# Redesigning a minibinder against a Ralstonia MarR family transcriptional regulator

Target sequence: MSAAIDDPVYAGLTGALRDFYIRSQHVLDTLLAEKGISWARMKLIYFIRHEGSVRSVDLMRAFGHAPRTVTEAVDALERDGLVERVPDPVDRRAKNISLTRAGEALCQSAEPIRRRLAAEICGVLDPDEQRVLQDMLTRMSQRLATIEAAAERGAQG

Starting minibinder: MTLIEKFEKAVEEIKENPELKNDPEKARNKLKGLLYYTGGFFFSPEFEKKLDAIDLKNLDELKEAFKKSQ

Modelled complex:
């Protein structure tokens, strides 16, 4: 019996990874709804937090959204008091989008939710299991990064 | 750019910007922003502790810890 050579192991593993990721995203979105925000909108807020200040074109590029979609999302965030548009001090025709104090406070209020979820999920594993799993996923992710880089070079060449 | 390259760039930007260098909370928020908008919310408790305890003297240690976690 040649069980070690049969390939269904990859389907089980990749299925488990996909299911875990999709379900964790759904659980997070459900928990964030208690703060009145979707995960999709939180991702925009986190991006703006990282950049400090962005323009609509930066959001379009980062998230692959059409201009109207970005405009509507930013308008909604501004209406909710989470971001503000400010004229660029050097180029007065440009508007810079940045988080307000309320937008930053929302990020801070969401952090315990993310930490609690992570602790509850990862806490089913002991510390050695966590370290081993992290190492395994890191190796798989590094191989994906290598493949992605090779594909980008081929597409550009 | 890869996520590692983006993180390293963000660390260097913090070192080179006096407003960020002198404000650990802003520096932390910049790094958390990057990591979280890419869909990553499961980082090890050890890495999360280092990220929460950002000390400008420890930015190189944080950068290396992130690279090892990738």

All structures and effects on binding described here are computed predictions, not measurements.

## Design 1: F41Y+D52S

The binder's Phe41 lies in a loop and Asp52 in helix 3. Neither has assignable contacts, because the starting design, our first baseline, cannot be placed reliably on the target. With these changes, predicted binding is reduced. The placement remains uncertain, so contacts offer no explanation.

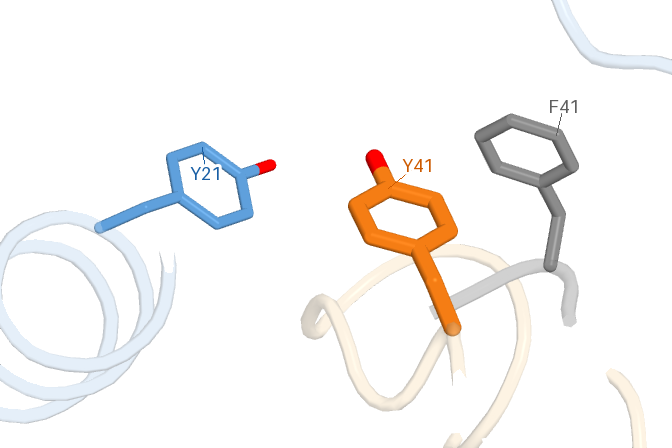
F41Y near target Tyr21, with the old binder laid onto the new pose; old side chains are gray, new ones orange and target residues blue. Only one of the repeated predictions is pictured each time, with dashes for its possible hydrogen bonds; the text follows the consensus of the predictions, so the two can differ.

## Design 2: L34A+Y37S+K68R

Leu34 and Tyr37 in binder helix 2 shrink, while Lys68 in helix 4 keeps its charge; none has a known partner. This design comes out behind in the prediction, again without a dependable binding mode.

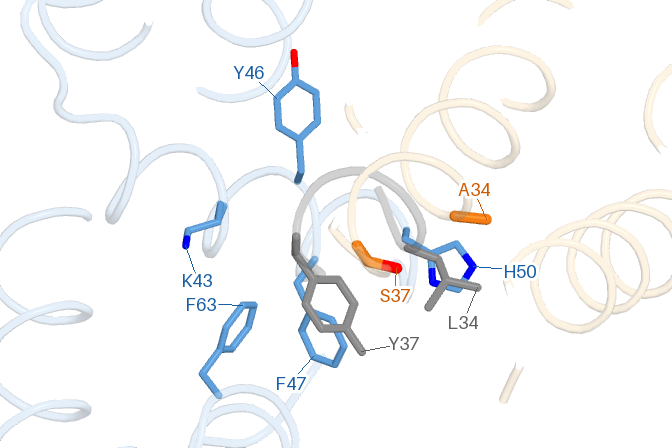
Y37S and L34A with target Lys43, Tyr46, Phe47, His50 and Phe63.

## Design 3: E25H+F42N

These changes remove an acid from binder helix 2 and an aromatic ring from the following loop, both without defined contacts. They are expected to reduce affinity. Losing hydrophobic surface may matter, but the complex is too uncertain to say.

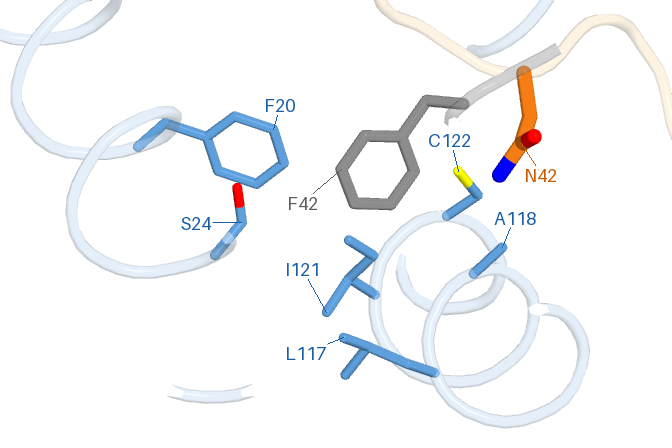
F42N with target Phe20, Leu117, Ala118 and Ile121.

## Design 4: N29Q+K68S

The amide at binder position 29, in helix 2, lengthens, and Lys68 loses its charge, with no established contacts at either site. Predicted binding is essentially unchanged, the pose stays unresolved, and we keep the starting design.

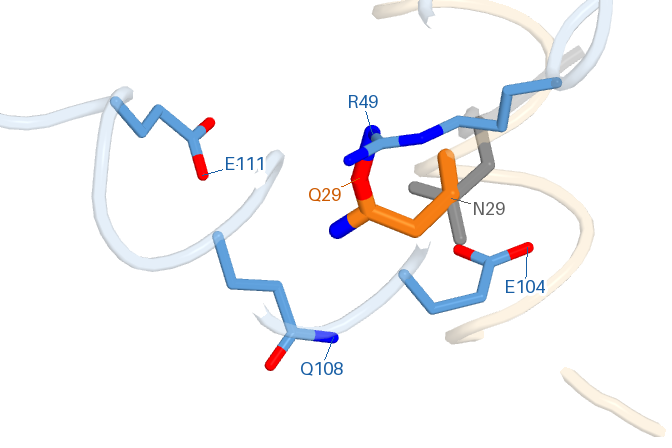
N29Q with target Arg49, Glu104, Gln108 and Glu111.

## Design 5: G33M+F41M

Methionine replaces both Gly33 in binder helix 2 and Phe41 in the loop, whose partners are unknown. The pair is predicted to impair binding, and there is still no trustworthy interface to interpret.

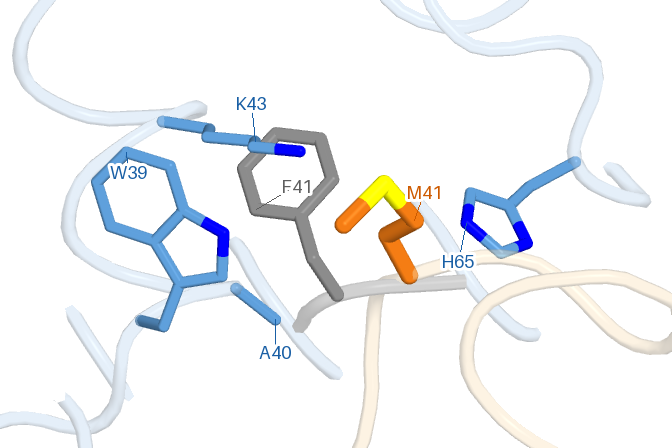
F41M with target Trp39, Ala40, Lys43 and His65, the old binder laid onto the new pose.

## Design 6: G33S+T38A+K49E

Gly33 and Thr38 belong to binder helix 2 and Lys49 to helix 3, all without assigned contacts. Predicted binding is greatly improved, and this becomes the baseline.

A well-defined interface now appears. Ser33 rests against target Tyr46 and His50 and hydrogen-bonds to target Arg49, while the binder's Ala38 and Glu49 make no persistent contact. A small hydroxyl that fits the surface and accepts a bond from arginine is an attractive explanation. However, serine and alanine may also stabilize the helix, and the three changes cannot be separated.

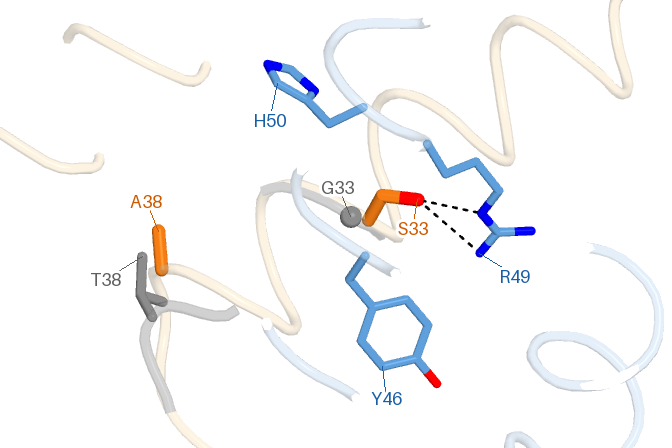
G33S and T38A with target Tyr46, Arg49 and His50.

## Design 7: L34G+Y37K+E48M

Binder Leu34 leans on target His50, and Tyr37 lies against target Lys43, Tyr46, Phe47 and His50. From helix 3, Glu48 forms salt bridges to target Arg114 and Arg115. Replacing all three is expected to reduce affinity sharply. The defined pose disappears, plausibly because aromatic packing and charge pairing go together, while glycine also loosens the helix.

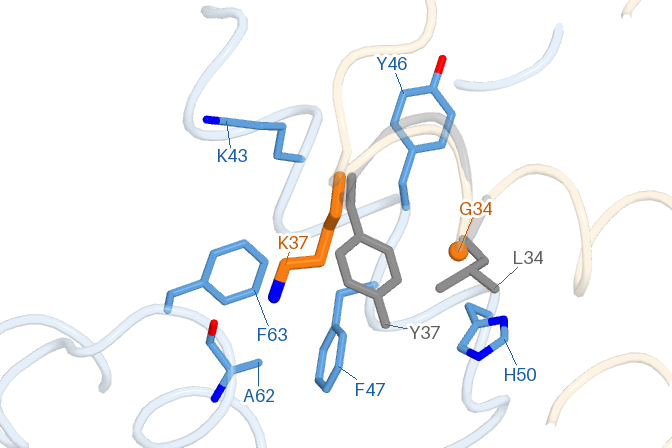
Y37K and L34G with target Lys43, Tyr46, Phe47 and His50, the variant laid onto the earlier pose.

## Design 8: K67R

Lys67, in binder helix 4, has no lasting contact with the target. The prediction comes out about level, so the baseline stays. Arginine finds no partner either, as one might expect away from the interface. Binder Tyr36 loses its packing with target Glu111 at no evident cost.

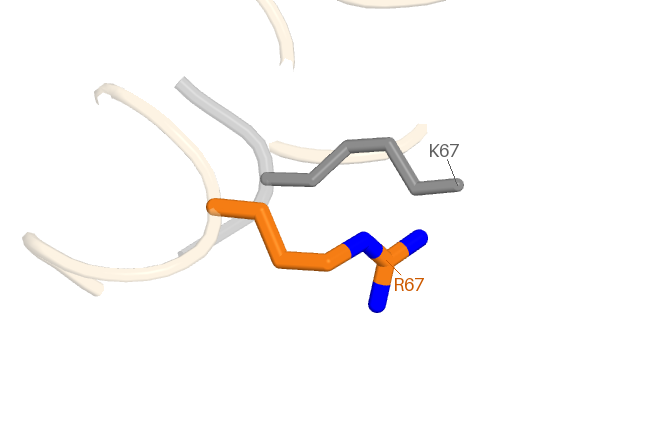
K67R, with no target residue close enough to draw.

## Design 9: K32R+S33D

In binder helix 2, Lys32 pairs with target Glu111 but sits near the like-charged Arg115, and Ser33 hydrogen-bonds to target Arg49. This design falls far behind in the prediction and no longer docks convincingly. Aspartate might seem a good partner for arginine, but burying its charge against target Tyr46 and His50 could be costly. The larger Arg32 may also contribute.

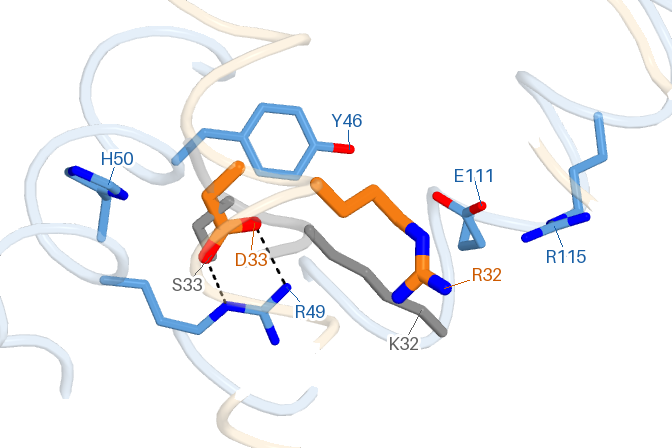
S33D and K32R with target Tyr46, Arg49, His50, Glu111 and Arg115.

## Design 10: A10V

Ala10, in binder helix 1, just grazes target His50. With valine there, predicted binding is reduced. Valine makes fuller contact with His50, but binder Glu48 now approaches the like-charged target Glu111, and Tyr36 loses its packing there. The branched side chain may nudge the binder out of position; extra contact is not automatically useful.

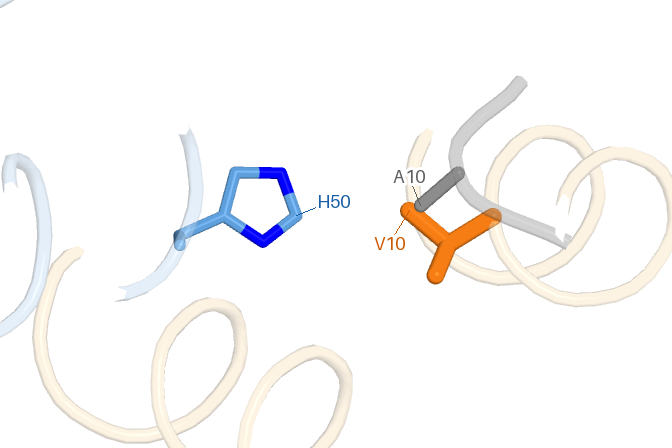
A10V with target His50.

## Design 11: K32A

Binder Lys32 forms its salt bridge with target Glu111 at the price of lying near target Arg115. Trimming it to alanine is expected to enhance affinity, and the change is carried forward.

Ala32 only brushes Glu111, and binder Arg28, a helical turn away, takes over the salt bridge. Arg28 is itself near target Arg49 and Arg115, so simple relief of repulsion is not the whole story. Perhaps it reaches Glu111 with better geometry once the lysine is out of the way.

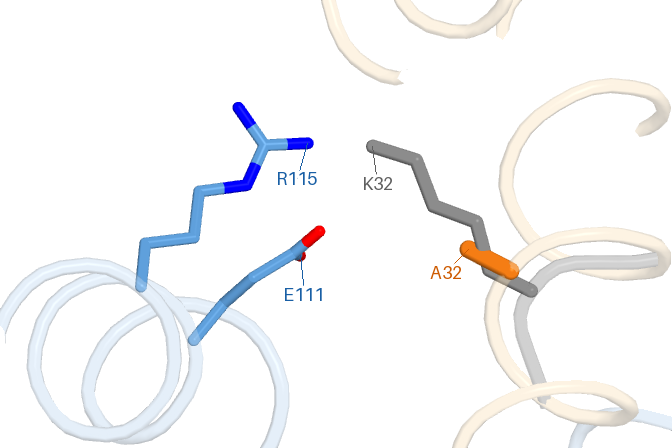
K32A with target Glu111 and Arg115.

## Design 12: F43I+N58K

The binder's Phe43 and Asn58 are both loop residues without steady target contacts. The pair comes out ahead in the prediction and joins the baseline. Ile43 makes only a glancing contact with target Arg114, Lys58 makes none, and binder Asp52 is no longer close to target Glu111. A subtle repositioning may ease that repulsion, but the contacts explain little, and neither change can take the credit alone.

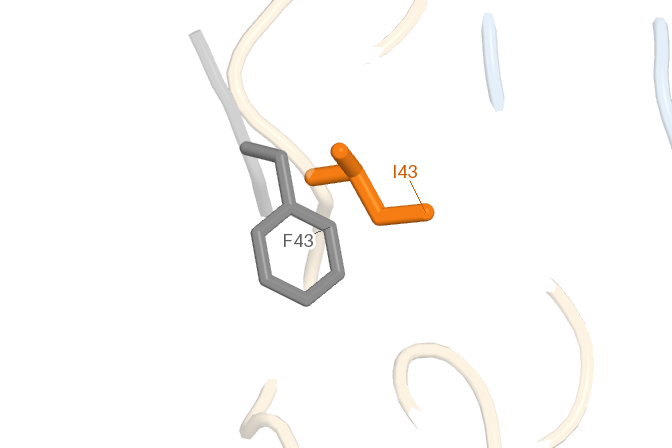
F43I, with no target residue close enough to draw.

## Design 13: E25D+K30Y+I43V

Binder Glu25 lightly touches target Gln108, as Ile43 does Arg114. Lys30, in helix 2, lies along target His50, hydrogen-bonding through its own backbone and to the histidine's backbone. Predicted binding is strongly reduced.

Tyr30 keeps the packing and its own backbone bond but loses the bond to the target's backbone. Asp25 loses Gln108, and Val43 behaves like isoleucine. The missing hydrogen bond is a reasonable suspect, though it is not tested alone.

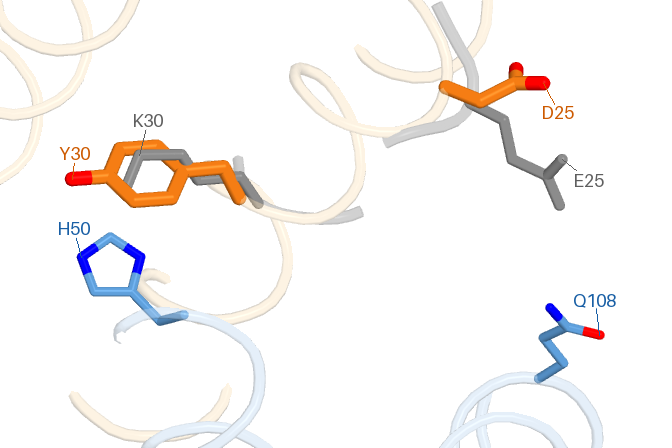
K30Y and E25D with target His50 and Gln108.

## Design 14: K30E+L34H+Y37L

All three binder residues contact target His50, and Tyr37 also reaches Lys43, Tyr46, Phe47 and Phe63. The changes are predicted to impair binding severely, and the placement becomes unreliable. Leucine probably cannot cover the aromatic patch as tyrosine does, while the other two changes remake the surface facing His50.

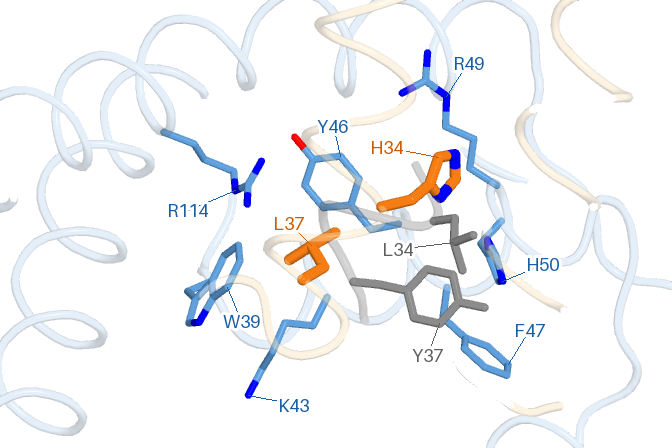
Y37L and L34H with target Lys43, Tyr46, Phe47 and His50.

## Design 15: S33W

Binder Ser33 nestles among target Tyr46, Arg49 and His50, hydrogen-bonding to the arginine. Tryptophan alone is expected to reduce affinity drastically. No clear pose survives, which suggests that this snug site has no room for an indole, and the hydroxyl's bond is forfeited too.

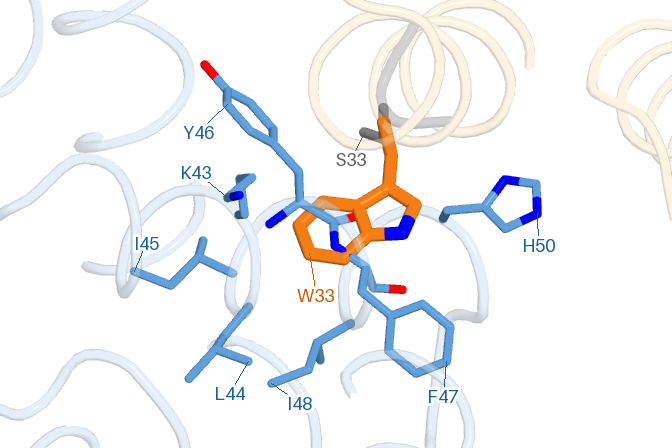
S33W with target Lys43, Tyr46, Phe47 and His50, the variant laid onto the earlier pose.

## Design 16: L34K+D52S+Q70M

Binder Leu34 contacts target His50, Asp52 pairs with target Arg115, and the terminal Gln70 makes a backbone hydrogen bond to target Gln134. The prediction puts this design far behind, with no settled binding mode. Charging a hydrophobic contact while removing a salt bridge is the likely trouble, although the shares are unknown.

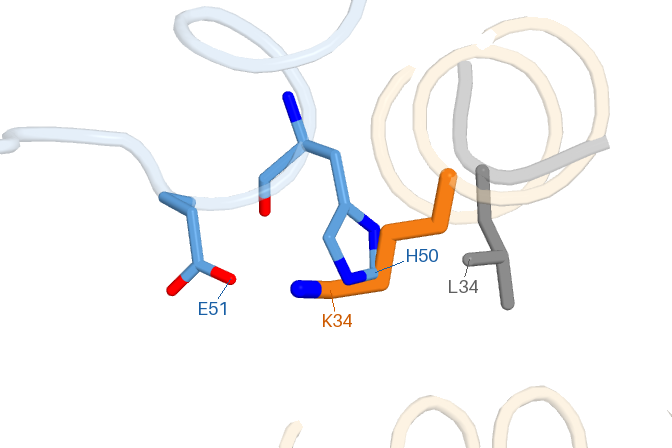
L34K with target His50 and Glu51, the variant laid onto the earlier pose.

## Design 17: D52W+Q70T

Here the binder's Asp52, partner of target Arg115, becomes a large aromatic, and Gln70, bonded to target Gln134, shortens. Predicted binding is reduced. Trp52 spreads over Glu111 and Arg115, Thr70 scarcely reaches Gln134, and binder Arg28 loses its salt bridge to Glu111. The added packing apparently does not repay the lost polar interactions.

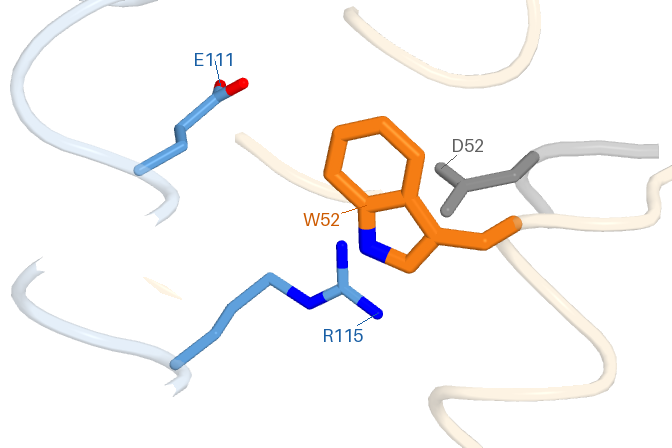
D52W with target Glu111 and Arg115.

## Design 18: E25Q+R28N+Q70M

Binder Glu25 skims target Gln108, Arg28 pairs with target Glu111, and Gln70 bonds to target Gln134. Together, these changes are predicted to impair binding heavily. Gln25 and Asn28 make no stable contacts, Met70's backbone bonds to target Thr138 instead, and binder Phe41 gains contact with target Ile121. Losing the Arg28 salt bridge may well outweigh escaping the neighboring target arginines.

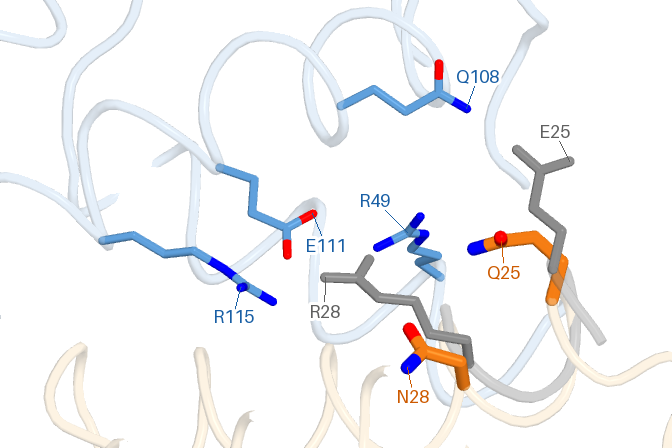
R28N and E25Q with target Arg49, Gln108, Glu111 and Arg115.

## Design 19: N29Q+A32K+E48D

Binder Asn29 hydrogen-bonds to target Arg49, Ala32 now has no steady contact, and Glu48 both lies against and pairs with target Arg115. Predicted binding is greatly reduced.

Gln29 still touches Arg49, but its hydrogen bond moves to target Glu104. Asp48 keeps the salt bridge without the packing. Lys32 takes Glu111 back from Arg28, reversing the favorable change of design 11. That probably accounts for part of the loss, and side-chain length may matter at the other two sites.

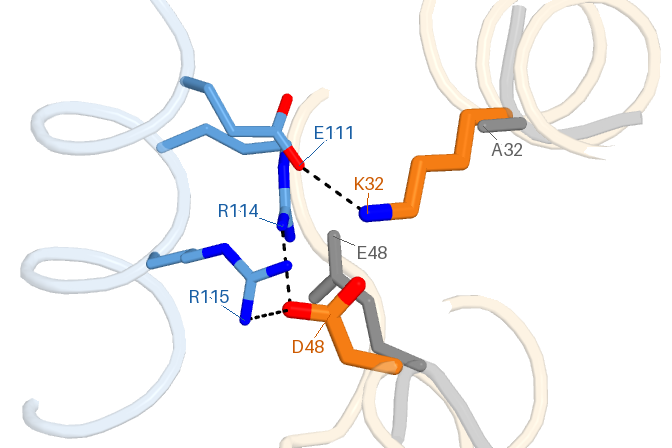
E48D and A32K with target Glu111, Arg114 and Arg115.

## The final design

Design 12 is the best overall, carrying K32A+G33S+T38A+F43I+K49E+N58K. Its predicted binding is far better than the start's, and its modelled interface is well defined.

Final sequence: MTLIEKFEKAVEEIKENPELKNDPEKARNKLASLLYYAGGFFISPEFEEKLDAIDLKKLDELKEAFKKSQ

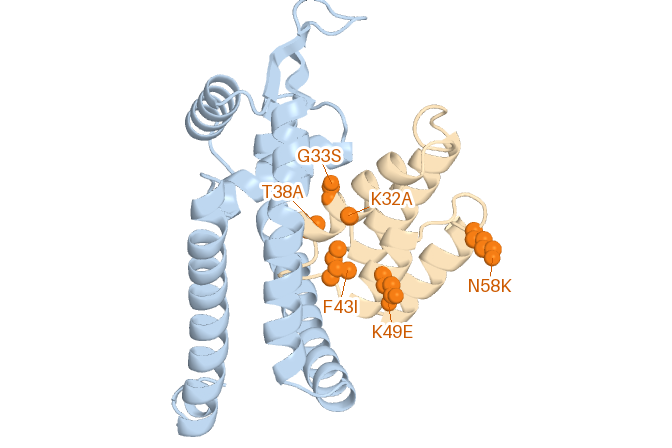
The final complex, with the target pale blue, the binder pale orange and side chains that differ from the start as orange spheres.

## What this target wants

The predictions favor a binder helix laid against the target helix bearing Tyr46, Phe47, Arg49 and His50. Binder position 33 suits a small polar residue, serine, which joins Asn29 in bonding to Arg49. Around target His50, they favor hydrogen bonding from Lys30, hydrophobic Leu34 and aromatic Tyr37, though these were only changed in combinations.

The target's charged patch appears to want a basic residue at binder position 28 for Glu111, a small one at 32, and acids at 48 and 52 for Arg115. Binder Tyr36 spans target Tyr46, Glu111 and Arg114. Further along, binder Phe41 meets target Ser24 and Arg114, Phe42 covers Ala118 and Ile121, and the backbone of Ser69 and Gln70 bonds to Gln134.

The predictions argue against bulk at binder position 33, valine at 10 and lysine at 32. Less directly, they disfavor charge at 33 or 34, losing the ring at 37, and trading the salt bridges for extra packing.